# Substitutions in a minibinder against a DUF3006 domain-containing protein

## The starting design

The starting design is a helical minibinder of 94 residues, directed at a DUF3006 domain-containing protein from Bacillota.

Target sequence: MKYTIDRFEGKWAVCEGENGKMVNIEKSKLPKSARAGDVIVQENGQFRVNKKETEKRRKEIEELMSEIFEK

Starting design: GVSPKERKRLEAEINEAIDEMEAKWEEIQRLEPKVKDPADQEEAYKKKVLVERRTARLARAKRAGKPIEEIFALAEDALEKMEDYLAFLKEAVQ

A model of the two together, with the target as the first chain:
């Protein structure tokens, strides 16, 4: 299961799943290093930050930002 | 669907919103390096992530040819996040 952290609200990380649906994950279940924008992967009940996917996602956003302002 | 007149109006509003977003993004980039307080830097980072993600949603929707009403709603949301972030930065750098 792969999610992207959208934001934090209180004890929750509000995350977007691969299907675009939003889910809340308790901050206590995430690595302390997790930040907004990070891609997290759940394996065997454990969450970890996937740095490779996080960087890939960041580059995709940079491309989309350039694209939208060209109209 | 929407009428041809309503579609033309929404297209104009979307383009206007994108123009406003571009201008605000440029101003944001000028202000970001001036934020010195670490707590403000962390809040700025969180707001920047929201701006980037919402703008990306808009861009993807336009690329995918989504209904004009959906694109308009995404443009309004992205602009709102940019306005919020810019307002925060202006306060943080005073």
């Amino acid at each position: 299961m792969k999610y992207t952290i959208d934001r934090f609200e209180g004890k929750w990380a509000v995350c977007e799943g691969e299907n675009g649906k939003m889910v809340n994950i308790e901050k206590s279940k995430l690595p302390k290093s997790a930040r907004a924008g990070d891609v997290i992967v759940q394996e065997n009940g454990q969450f970890r930050v996937n740095k490779k996917e996080t960087e890939k996602r960041r580059k995709e956003i940079e491309e989309l930002m350039s694209e939208i302002f060209e109209k | 669907g929407v009428s041809p007149k309503e579609r033309k109006r929404l297209e104009a509003e979307i383009n206007e919103a994108i123009d406003e977003m571009e201008a605000k993004w440029e101003e944001i980039q000028r202000l970001e390096p001036k934020v010195k307080d670490p707590a403000d830097q962390e809040e700025a980072y969180k707001k920047k992530v929201l701006v980037e993600r919402r703008t990306a949603r808009l861009a993807r929707a336009k690329r995918a040819g989504k209904p004009i009403e959906e694109i308009f709603a995404l443009a309004e949301d992205a602009l709102e996040k940019m306005e919020d972030y810019l307002a925060f930065l202006k306060e943080a750098v005073q």

All structures and binding effects here are computed estimates that only experiments could confirm. Residues belong to the binder unless marked as the target's.

Helix 2 supplies most of the interface. It passes target loop residues R35 and A36, forms salt bridges to the strand residues D6 and E16 of the target, then runs along a target helix bearing I61, L64, M65 and I68. Helix 1 covers target F69 and reaches target K71.

Each variant is built on the reference, the best design so far, and its substitutions are kept only if it improves on that design.

## The target helix and loop

The model suggests that M to R at position 21 with A to L at position 56 leaves affinity far lower than before. R21 still touches target F69, and L56 adds target I61 to its contact with target L64. However, I18 and A59 lose target I68, and R60 loses target L64. The larger leucine may wedge the helices apart, or the new charge may suit the aromatic patch poorly.

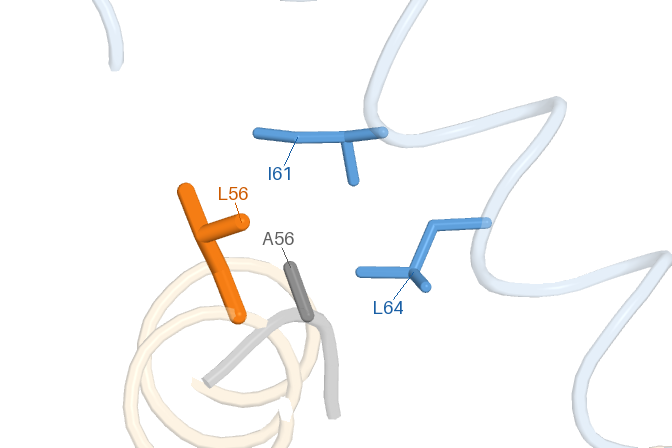
A to L at position 56 beside target I61 and L64, with the old side chain gray, the new one orange and target residues blue. These views use one predicted model apiece and draw its polar contacts as dashes; the description keeps to bonds found in a majority of the models.

By the model's reckoning, the variant with E to F at position 42 and M to L at position 82 binds much more weakly than the reference. F42 cannot replace the salt bridge to target R35, and Y45 loses its packing against target A36. In helix 3, L82 gives up a marginal contact with target M65 and F69. The lost charge pair is the more obvious suspect.

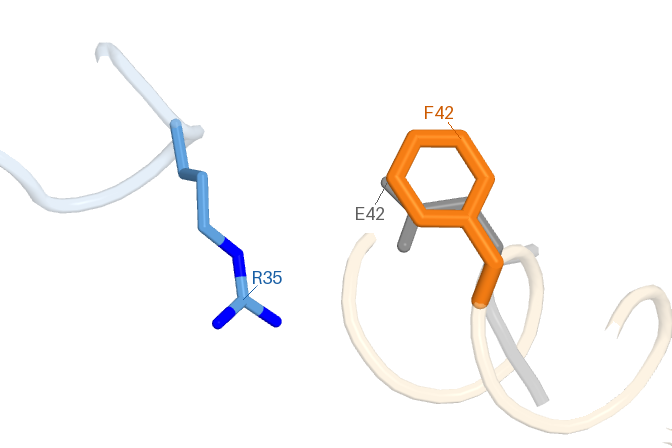
E to F at position 42, with target R35.

W to F at position 25 with A to M at position 59 is a large predicted loss for binding. F25 keeps the tryptophan's partners, target M65 and F69. M59 loses target L64, while L58 and K62 separate from target I68, suggesting that a long side chain fits badly here.

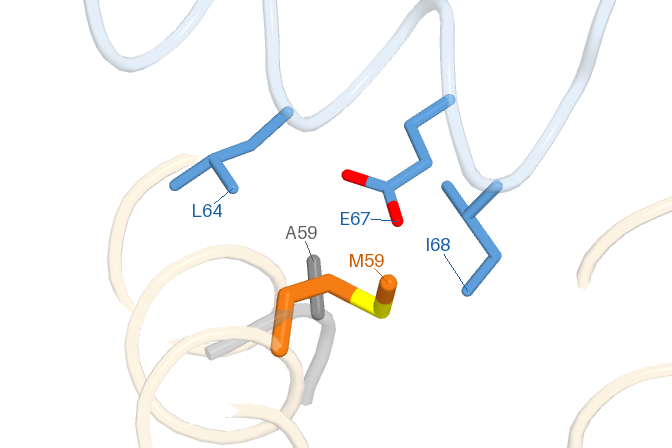
A to M at position 59, with target L64, E67 and I68.

## The target strands and their flanks

With R to W at position 53 and A to I at position 56, the variant falls far below the reference in the model. W53 hydrogen-bonds to target E16 but cannot form the arginine's salt bridges to target D6 and E16. I56 reaches target I61 while R60 leaves target L64, as happens with leucine at position 56, so crowding may contribute.

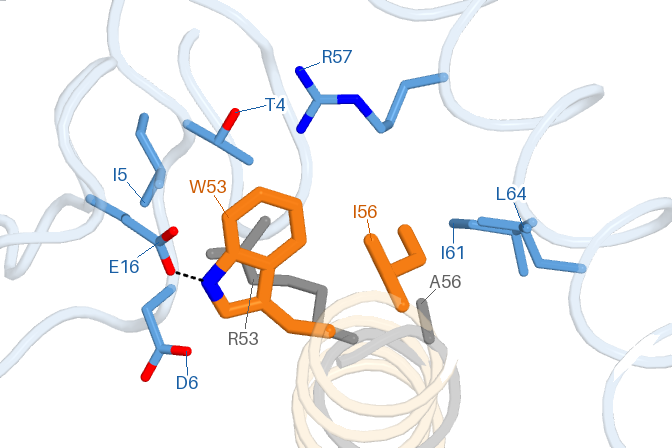
R to W at position 53 and A to I at position 56, with target D6, E16, I61 and L64.

The model suggests that R to K at position 53 with R to D at position 57 lowers affinity sharply. K53 touches target D6 without a salt bridge, D57 loses target E16, and R54 no longer pairs with target D6. An acidic side chain is probably unwelcome beside these carboxylates.

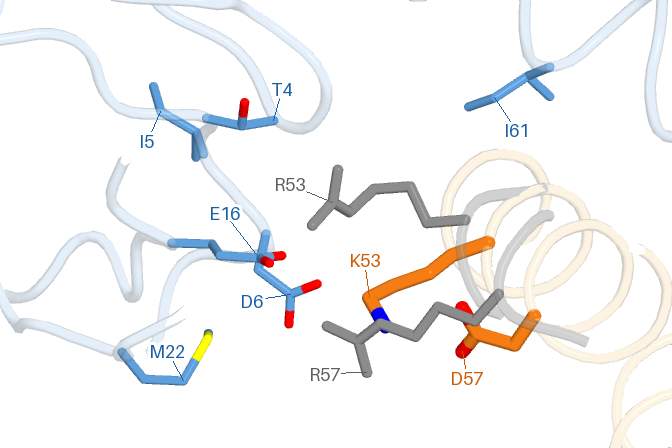
R to K at position 53 and R to D at position 57, with target D6 and E16.

By the model's reckoning, Y to H at position 45 with E to M at position 52 makes a stronger binder. H45 keeps the hydrogen bond to the backbone of target A36 and adds one to target R35. M52 touches target M65 as well as I61, plausibly suiting that nonpolar surface better than glutamate. V49 also gains target G37, and A56 gains target I61. Either substitution could be responsible, and both enter the new reference.

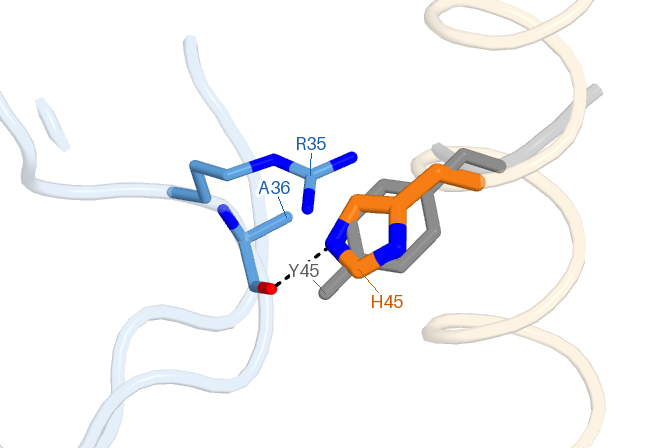
Y to H at position 45, with target R35 and A36.

H to R at position 45 with R to L at position 53 makes little predicted difference, so the reference stays. R45 preserves the backbone hydrogen bond to target A36 but brings positive charge near target R35. L53 still rests against target T4 and D6, without salt bridges and without the repulsion from the target's R57. These effects may offset one another, and arginine appears dispensable at position 53.

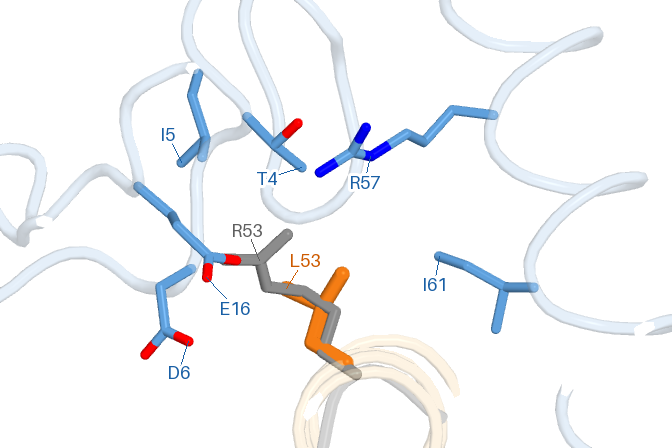
R to L at position 53, with target T4, D6, E16 and R57.

The variant carrying W to Y at position 25 and R to V at position 57 substantially underperforms the reference in the model. Y25 retains target M65 and F69, whereas the short, uncharged V57 loses the salt bridge to target E16. L50 and R53 also shed strand contacts, suggesting a general loosening there.

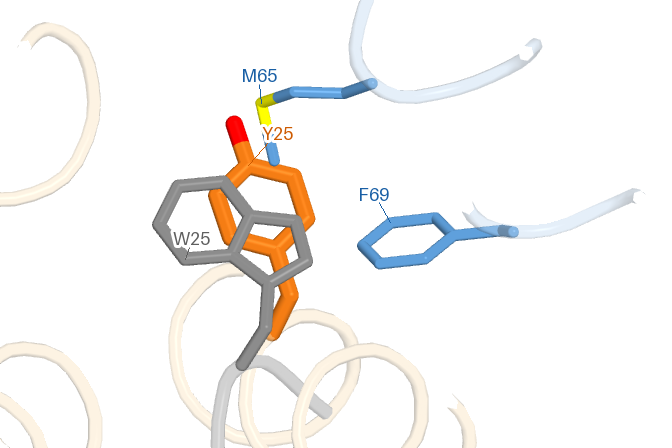
W to Y at position 25, with target M65 and F69.

The model suggests that V to N at position 49 with R to Y at position 57 leaves affinity much lower. N49 still meets target A36 and G37, but puts a polar amide against a small, nonpolar patch. Y57 touches target E16 with no charge to pair with it, so contact alone may be insufficient at this position.

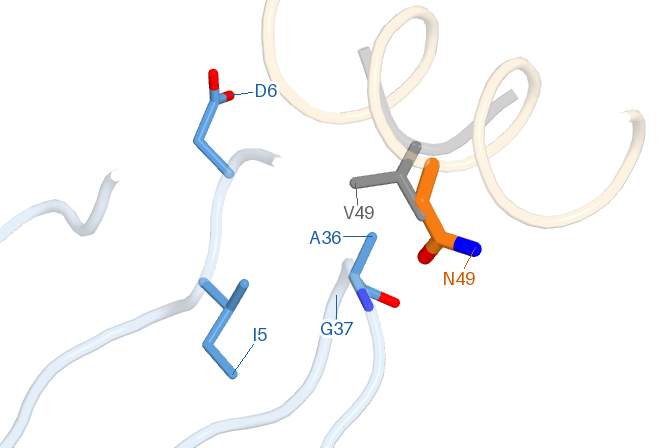
V to N at position 49, with target D6, A36 and G37.

By the model's reckoning, R to Q at position 53 with A to T at position 56 gives a weaker binder. Q53 trades its contacts with target T4, D6 and E16 for a hydrogen bond to the target's R57. T56 loses target I61, and R60 loses target L64. Even a modest branched side chain may be awkward at position 56.

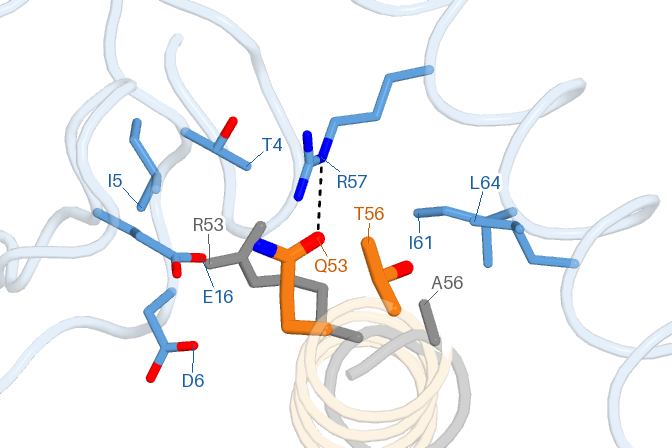
R to Q at position 53 and A to T at position 56, with target D6, E16, R57, I61 and L64.

## Helix packing and neighboring charges

A to G at position 56 with R to E at position 63 is a heavy computed loss. G56 only grazes target L64 and loses target I61, and glycine also tends to destabilize helices. E63 turns the salt bridge with target E67 into a meeting of like charges. Both changes plausibly hurt.

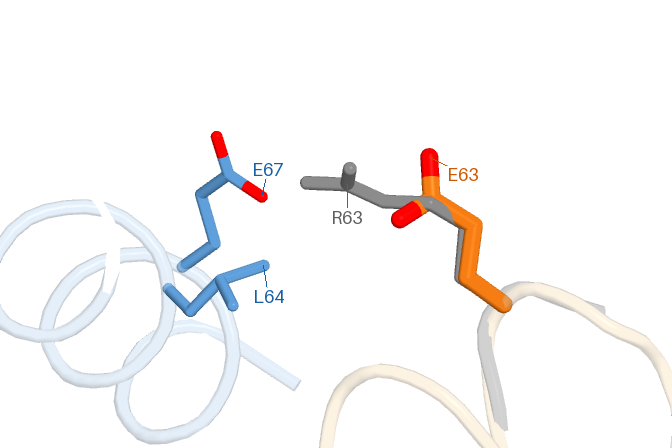
R to E at position 63, with target L64 and E67.

With M to Q at position 21 and R to E at position 54, predicted binding falls well short of the reference. Polar Q21 makes only glancing contact with target I68 and F69, where methionine lay against the aromatic ring. E54 escapes repulsion from target R7 but forfeits the salt bridge to target D6, apparently a poor exchange.

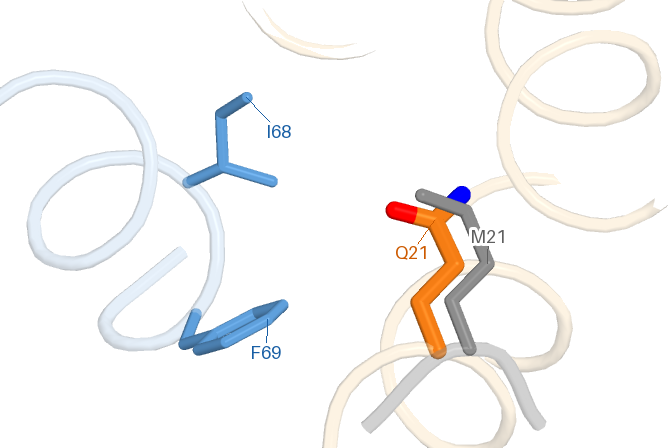
M to Q at position 21, with target I68 and F69.

The model suggests that L to N at position 50 with L to V at position 58 greatly reduces affinity. N50 loses the leucine's contacts with target D6 and R7, and the binder's R57 loses its salt bridge to target E16. V58 still touches target I68, so the visible damage centers on the strands.

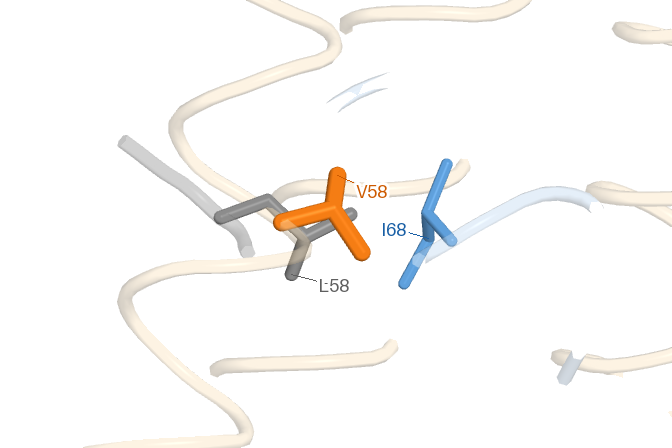
L to V at position 58, with target I68.

By the model's reckoning, the variant with I to M at position 18 and R to N at position 53 is weaker than the reference. M18 holds target I68 but loses target F69. N53 hydrogen-bonds to target D6 and R57, giving up the salt bridges and the packing against target T4. Since leucine is tolerated at position 53, lost packing may matter more than lost charge.

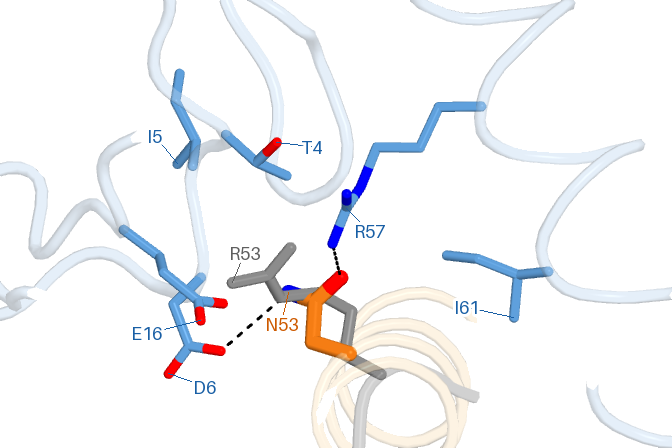
R to N at position 53, with target T4, D6, E16 and R57.

T to I at position 55 with Y to F at position 85 is a predicted gain, and this variant becomes the reference. I55 meets target M65, as threonine did, and position 85 in helix 3 makes no persistent target contact either way. No new contact explains the gain. Each substitution removes a hydroxyl, which might favor burial against the methionine or within the binder.

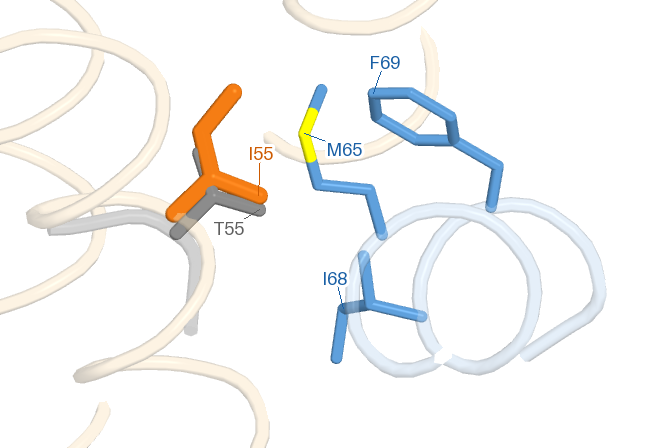
T to I at position 55, with target M65, I68 and F69.

The variant combining N to Y at position 15 with A to L at position 59 underperforms the new reference in the model. Y15 loses the asparagine's contact with target K71, as do I18 and D19, and I18 also leaves target F69. L59 keeps target L64 and I68. Either larger side chain could be displacing the target's tail from helix 1.

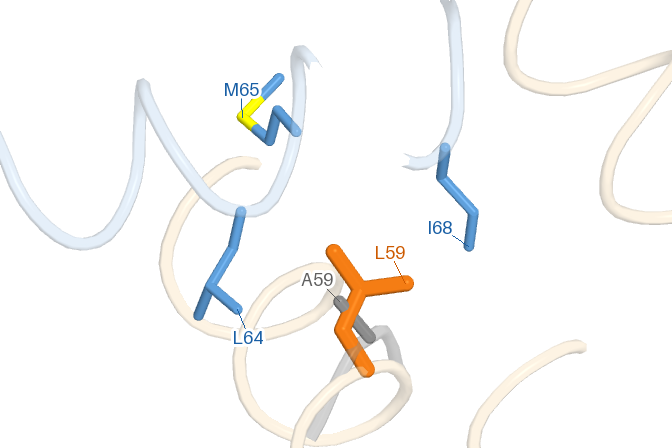
A to L at position 59, with target L64, M65 and I68.

## Along helix 2

The model suggests that R to P at position 57 with K to A at position 62 leaves affinity far lower. P57 loses target E16 and probably distorts the helix, consistent with R54 losing its salt bridge to target D6. A62 no longer reaches target I68, which the lysine lay against.

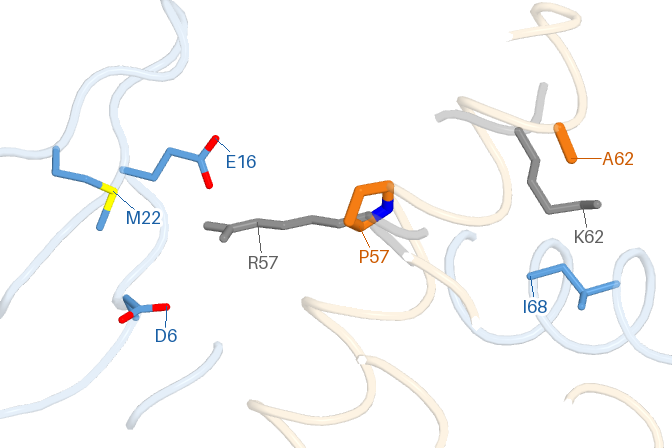
R to P at position 57 and K to A at position 62, with target D6, E16 and I68.

By the model's reckoning, R to H at position 53 with A to Y at position 59 makes a weaker binder. H53 hydrogen-bonds to target D6 but loses target T4 and E16. Y59 keeps target I68, while both it and R60 lose target L64, again suggesting limited room at position 59.

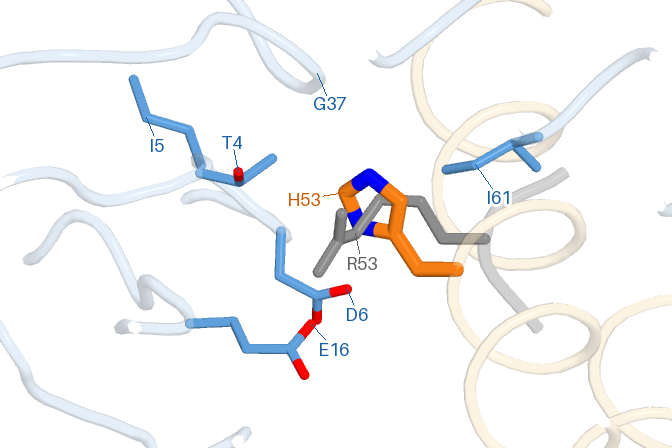
R to H at position 53, with target T4, D6 and E16.

E to Y at position 22 with H to L at position 45 is a computed loss for binding. Y22 touches target F69, as glutamate did. L45 cannot hydrogen-bond through its side chain and leaves target R35 and A36, while E42 loses its salt bridge to target R35. The loop probably needs a hydrogen-bond donor here.

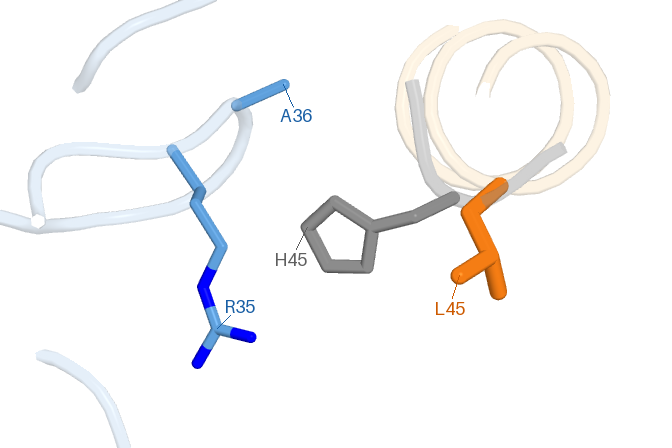
H to L at position 45, with target R35 and A36.

## The resulting design

The best design carries Y to H at position 45, E to M at position 52, T to I at position 55 and Y to F at position 85. It is predicted to bind far better than the starting design, with a confidently modelled interface.

Final design: GVSPKERKRLEAEINEAIDEMEAKWEEIQRLEPKVKDPADQEEAHKKKVLVMRRIARLARAKRAGKPIEEIFALAEDALEKMEDFLAFLKEAVQ

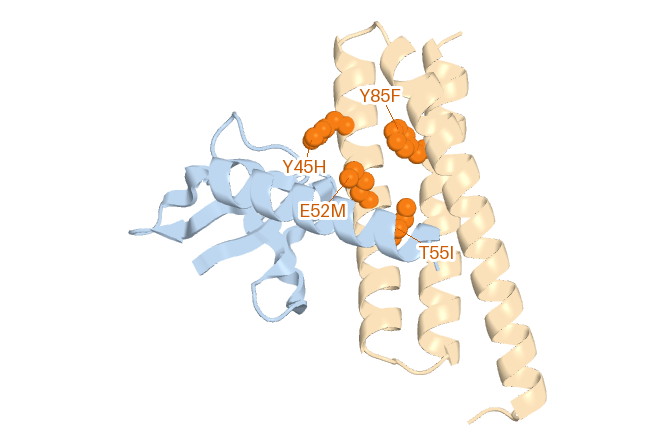
The whole complex, with the target pale blue, the binder pale orange and side chains that differ from the start as orange spheres.

## What the target wants

Because substitutions come in pairs, preferences at individual positions are inferences.

Along the target helix, the predictions favor nonpolar side chains of the right size: M52 and I55 against target M65, and I18, M21 and W25 around target F69. Alanine is favored at positions 56 and 59, beside target L64. Every variant that enlarges either one fares worse, as does the one with glycine at position 56.

On the target strands, they favor R54 and R57 opposite target D6 and E16, supported by L50. Every variant replacing the binder's R57 is predicted to be far weaker. Position 53 accepts arginine or leucine, which both cover target T4 and D6.

At the target loop, they favor E42 against target R35, V49 against target A36 and G37, and a side chain at position 45 that donates a hydrogen bond to the backbone of target A36. They argue against acidic residues at positions 54, 57 and 63, polar replacements at positions 21, 49 and 50, and proline or glycine in the middle of helix 2.